# A nanobody against the TupA-like ATPgrasp of Enterocloster clostridioformis

Target, the TupA-like ATPgrasp: MSINKIANAIKKPRKILLYLSRPLESVGCFDWISDEHWIPIRYWLRMGKFPDLKNPYTYTEKLQWLKLHNRNPLYTKLVDKYEVKKFVESRIGAEYVITTLGIWDSFEDINFDSLPNQFVLKTTHDSGGIVICKDKSKFDMENARKVLSRSLKHNYYLRTGREWPYKNVKPRIMAEKYMEDTGTRELRDYKFFTFGGGGVQSIICCF

Starting nanobody, numbered sequentially along the chain: QVQLQESGGGLVQAGGSLRLSCAASGNISSIYTMGWYRQAPGKEREFVAAIYRSGYTNYADSVKGRFTISRDNAKNTVYLQMNSLKPEDTAVYYCASDPGRYWGQGTQVTVSS

All structures and binding outcomes here were predicted by computer, not measured.

## CDR2 and the target's L101–P116 surface

Round 1 made Y52->N in the binder's CDR2, where the tyrosine lay against target L101 and hydrogen-bonded to the backbone of S114. With Y52->N in place, the binder was predicted to underperform the starting design, which remained the incumbent. The variant could not be placed reliably on the target, perhaps because asparagine was too short and polar to replace the ring.

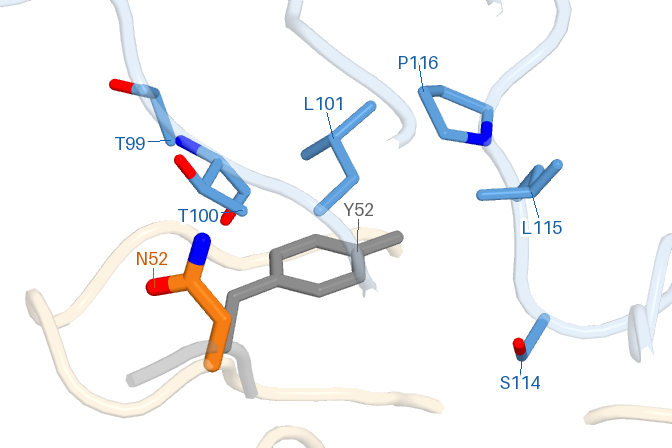
Y52->N overlaid on the earlier pose near target L101 and S114, with the old side chain gray, the new one orange and target residues blue. Each close-up shows one of several predicted models, with close polar atoms joined by dashes; the description keeps to bonds found in a majority of the models.

Round 2 tried N58->A/R101->L. Binder N58, in CDR2, rested on target P116, and binder R101, in CDR3, on target N111. The pair amounted to a predicted downgrade and was dropped. No dependable binding mode emerged, and the loss of either polar side chain could have been responsible.

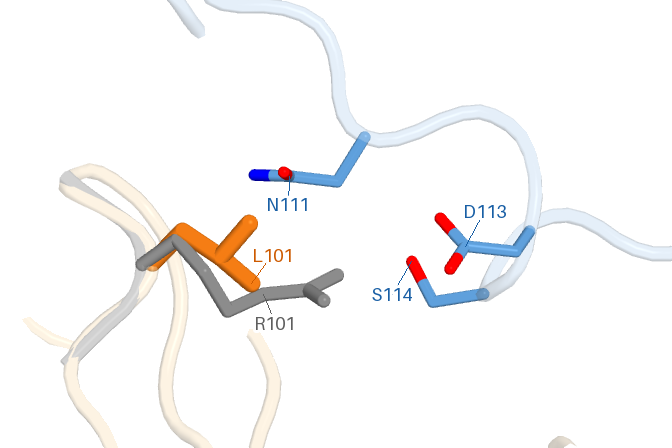
R101->L overlaid on the earlier pose near target N111, D113 and S114.

## CDR1 and CDR3 around target L101 and N111

Round 3 introduced T33->V/D98->S. In CDR1, T33 hydrogen-bonded to the backbone of target L101, while D98 in CDR3 touched and hydrogen-bonded to target N111. Predicted binding strength was lower than for the incumbent, and the variant's position was uncertain. Valine has threonine's shape without its hydroxyl, so a lost hydrogen bond was one possible cause.

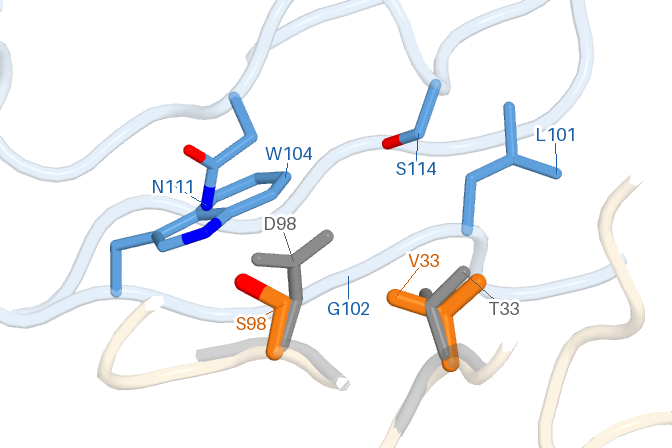
T33->V/D98->S overlaid on the earlier pose near target L101, W104 and N111.

Round 4 made D98->S alone, again replacing the aspartate that met target N111. This variant's modelled binding was stronger than the incumbent's, and it was carried forward. S98 hydrogen-bonded to target W104 as well as N111, and binder Y32 gained packing against target L101 and G102. In this setting, the smaller side chain may have let the loops settle more closely. The result also pointed to T33->V as the liability in round 3.

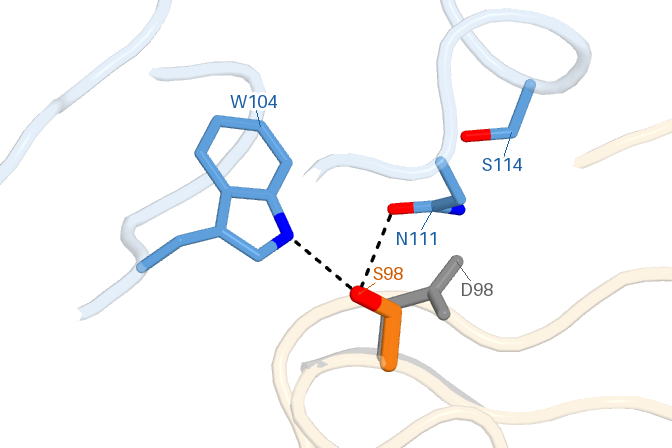
D98->S with target W104, N111 and S114.

## CDR2 along target T99–L101

Round 5 combined Y52->D/S54->T/S98->T. Binder Y52 contacted target L101 and S114, its CDR2 neighbour S54 only grazed target T99 and T100, and S98 bonded to target W104 and N111. With these mutations, the binder fell far below the incumbent in predicted binding. No clear complex formed in the model. A charge beside the hydrophobic L101 was a plausible cause, although the three changes were not separated.

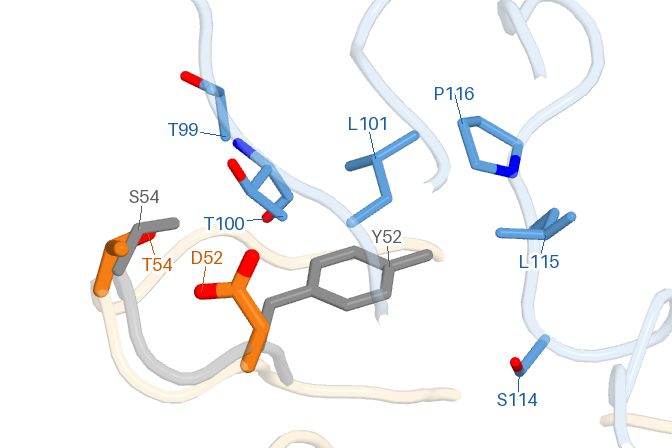
Y52->D/S54->T overlaid on the earlier pose near target T99, T100 and L101.

Round 6 tried Y52->D/Y56->E, replacing both the ring on target L101 and a second CDR2 tyrosine that lay across target T99, L101 and K177. This was a large downgrade in computed binding, with no trustworthy placement. Any attraction between glutamate and K177 apparently could not make up for exchanging two aromatic rings for acids.

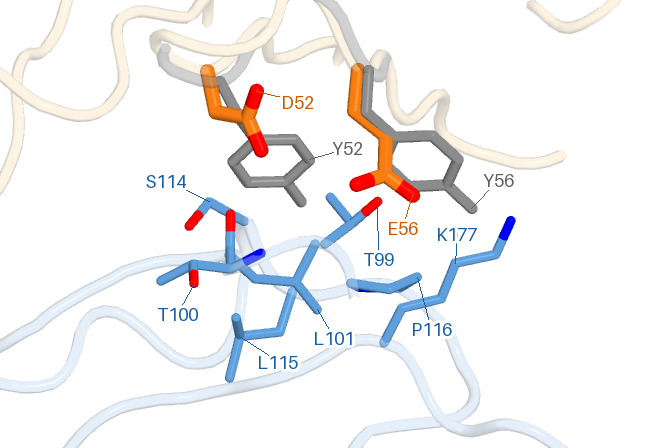
Y52->D/Y56->E overlaid on the earlier pose near target L101, S114 and K177.

## The patches around target Y82 and P116

Round 7 made Y32->F/R53->K. In CDR1, Y32 covered target T100, L101 and G102, while R53 in CDR2 only brushed target Y82. Binding strength was predicted to be higher, and the variant became the incumbent. F32 kept the tyrosine's contacts and added target Y82 and I103, whereas K53 remained peripheral. Removing the hydroxyl may have seated the ring better on this largely nonpolar patch, though neither mutation was tested alone.

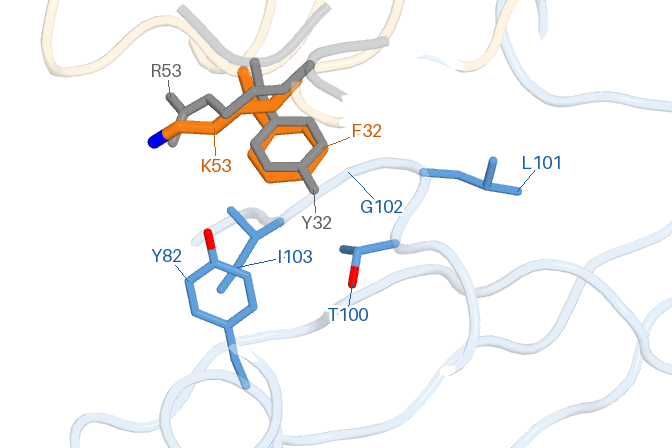
Y32->F/R53->K with target Y82 and T100 through I103.

Round 8 introduced Y52->E/N58->R. Both original residues hydrogen-bonded to the backbone of target S114, with Y52 also against target L101 and N58 against P116. This variant's computed binding was far weaker than the incumbent's, and its orientation was unresolved. Long, charged side chains probably suited the leucine and proline surfaces poorly.

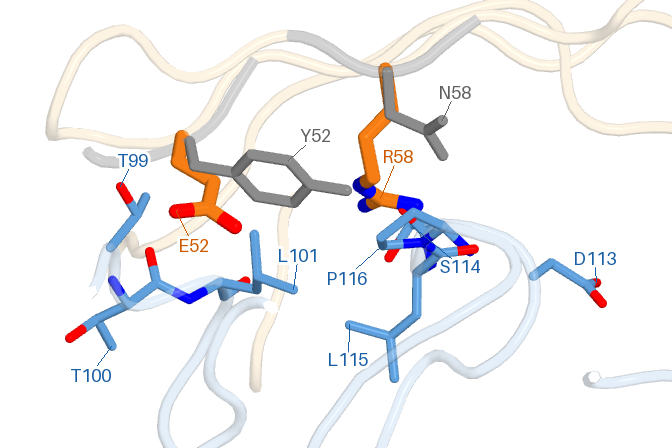
Y52->E/N58->R overlaid on the earlier pose near target L101, S114 and P116.

Round 9 tested F32->G/A50->T/Y56->W. Binder F32 spanned target Y82 and T100 through I103, A50 in CDR2 scarcely reached target S114, and Y56 met target T99, L101 and K177. So altered, the binder was predicted to underperform the incumbent by a wide margin. It found no settled position. Glycine removed an entire packing side chain, but crowding by the two larger residues could also have contributed.

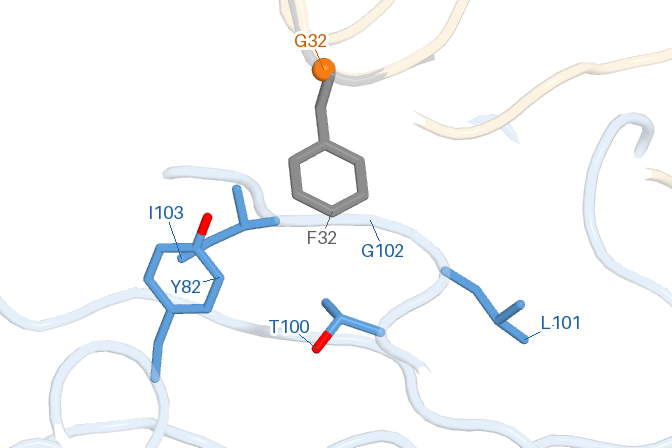
F32->G overlaid on the earlier pose near target Y82, G102 and I103.

## Binder positions facing target K177 and N111

Round 10 made Y56->D/S98->N, changing the ring on target T99, L101 and K177 and the serine bonded to target W104 and N111. The pair counted as a predicted downgrade and was not kept. D56 formed a salt bridge with K177 but lost the ring's packing, and N98 held no lasting contact.

Elsewhere, binder Y37 gained packing and a hydrogen bond with target N111, and binder K53 paired with target E89, while binder R101 lost a hydrogen bond to the backbone of target E108. The new polar contacts seemingly did not repay what was given up.

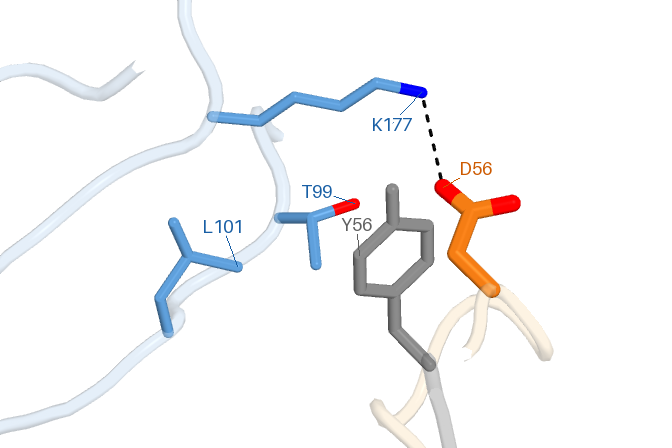
Y56->D with target T99, L101 and K177.

## The CDR1 ring and the CDR2 face

Round 11 combined F32->L/Y52->N/S54->P. Binder F32 occupied the patch by target Y82, Y52 met target L101 and S114, and S54 skimmed target T99 and T100. Expected binding strength was far lower than for the incumbent, with no reliable geometry. Y52->N had already been unfavorable alone, and losing another ring or stiffening CDR2 with proline may have added to the cost.

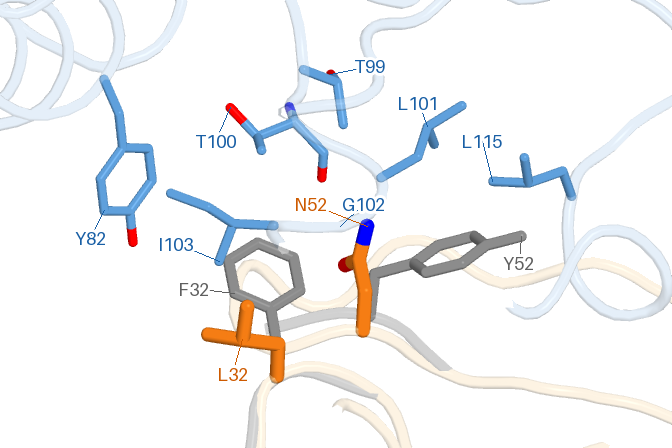
F32->L/Y52->N overlaid on the earlier pose near target Y82, L101 and I103.

Round 12 tried F32->I/N58->F, replacing the ring beside target Y82 and the amide that bonded to the target's S114 backbone and rested on P116. The modelled binding of this variant was far weaker than the incumbent's, and its contacts could not be assigned with confidence. Branched isoleucine may have been a poor substitute for a flat ring, and phenylalanine could not supply the amide's hydrogen bond.

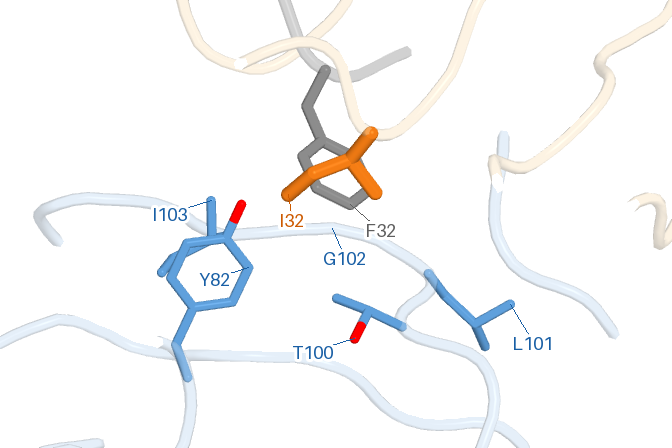
F32->I with target Y82 and T100 through I103.

Round 13 introduced S54->L/N58->Y. Binder S54 sat at the fringe of target T99 and T100, while N58 engaged target S114 and P116. With both enlarged, the binder was predicted to trail the incumbent badly, and no well-defined complex emerged. As in round 12, a ring at position 58 may have been too bulky, although the leucine could not be ruled out.

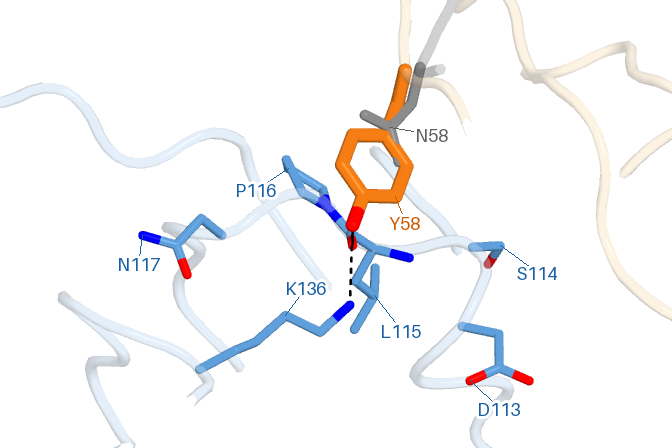
N58->Y with target S114, P116, N117 and K136.

Round 14 made Y52->L/R101->K. Binder Y52 still contacted target L101 and S114, and binder R101 hydrogen-bonded to the backbone of target E108 and I110. The result was a large predicted downgrade that left the binding mode undetermined. Leucine kept hydrophobicity and lysine kept charge, suggesting that tyrosine's ring, arginine's forked set of hydrogen-bond donors, or both mattered.

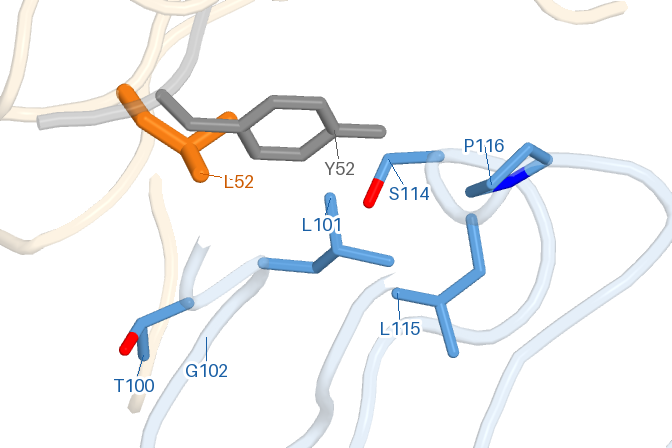
Y52->L with target T100, L101, S114 and P116.

## The target's E89–T99 stretch

Round 15 tested S54->Q/Y56->F. Binder S54 made only glancing contact with target T99 and T100, while Y56 lay on target T99, L101 and K177. Computed binding strength was higher than for the incumbent, and both mutations were kept. Q54 hydrogen-bonded to the backbone of target A94 and V97 and pressed against A94 and T99. F56 lay on target L101, P116 and K177.

Binder Y37 gained a hydrogen bond to target N111, and Y52 gained packing on target T99 and T100 but lost its bond to S114. Binder F32 lost contact with target L101, and S98 lost its bond to target W104. Glutamine's longer reach and the retained ring plausibly outweighed these losses, but their shares were not separated.

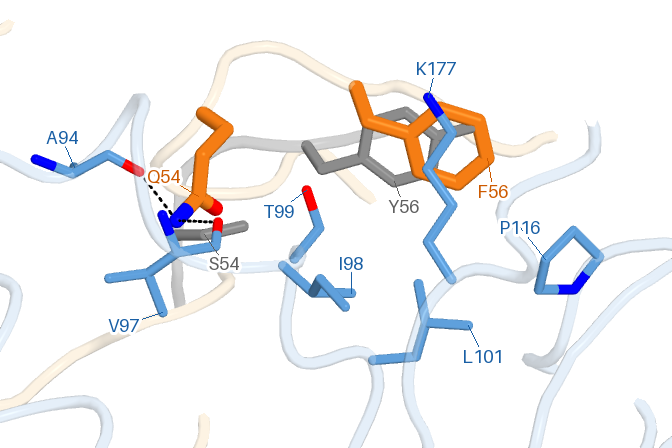
S54->Q/Y56->F with target A94, V97, T99, L101, P116 and K177.

Round 16 made T33->S/K53->R/S98->D, the latter two restoring starting residues. By then, neither T33 nor S98 touched the target consistently, while K53 leaned on target E89 and formed a salt bridge with it. This variant's predicted binding was stronger, and it replaced the incumbent. R53 kept the E89 interactions and also reached target A94, which may have helped, though no mutation was isolated. S33 and D98 had no persistent partners, so contacts did not explain their part.

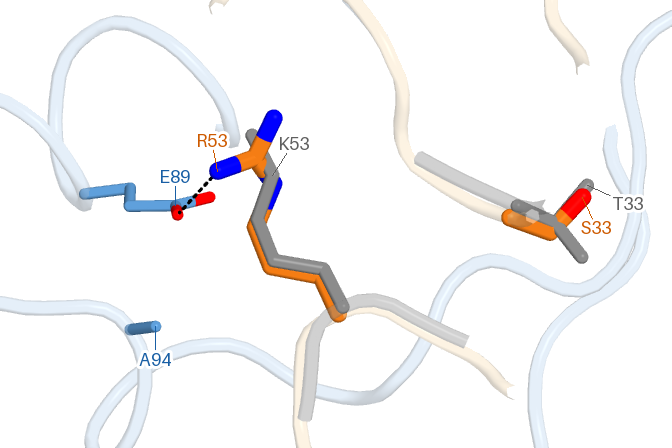
T33->S/K53->R with target E89 and A94.

## The interface as a whole

The round 16 design was the best overall, with predicted binding far better than the start's. Its net mutations were Y32->F/T33->S/S54->Q/Y56->F.

Final sequence: QVQLQESGGGLVQAGGSLRLSCAASGNISSIFSMGWYRQAPGKEREFVAAIYRQGFTNYADSVKGRFTISRDNAKNTVYLQMNSLKPEDTAVYYCASDPGRYWGQGTQVTVSS

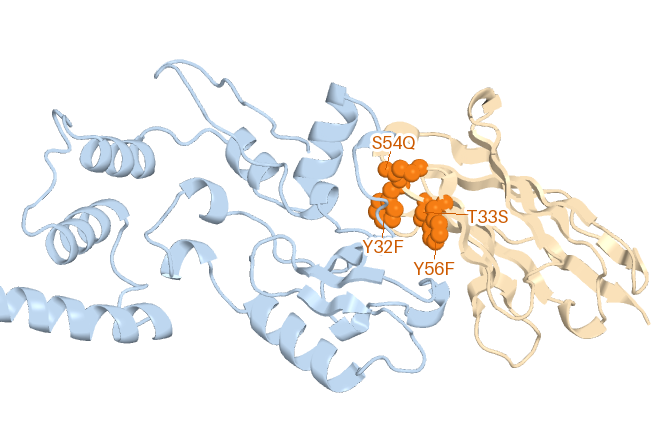
The final complex, with the target pale blue, the binder pale orange and side chains that differ from the start as orange spheres.

The predictions favored three aromatic binder residues along the target's T99–I103 stretch: F32 beside target Y82 and I103, Y52 over T99 through L101, and F56 among L101, P116 and K177. Every variant that put a nonaromatic residue at one of these positions fared worse, whether it was acidic, small or aliphatic, although only position 52 was tested alone.

Around the rings, the models favored polar side chains of suitable reach: arginine at 53 for target E89, glutamine at 54 for the backbone of A94 and V97, and a compact asparagine at 58 for the backbone of S114. In the binder's framework, Y37 bonded to target N111 and F47 rested on D113 and S114.

More tentatively, the predictions favored keeping arginine at binder position 101 and a small hydroxyl-bearing residue rather than valine at 33. Position 98 appeared to depend on context, with serine and aspartate each featuring in an improvement. The main changes to avoid were removing a ring, placing an acid against target L101, and putting a bulky side chain at binder position 58.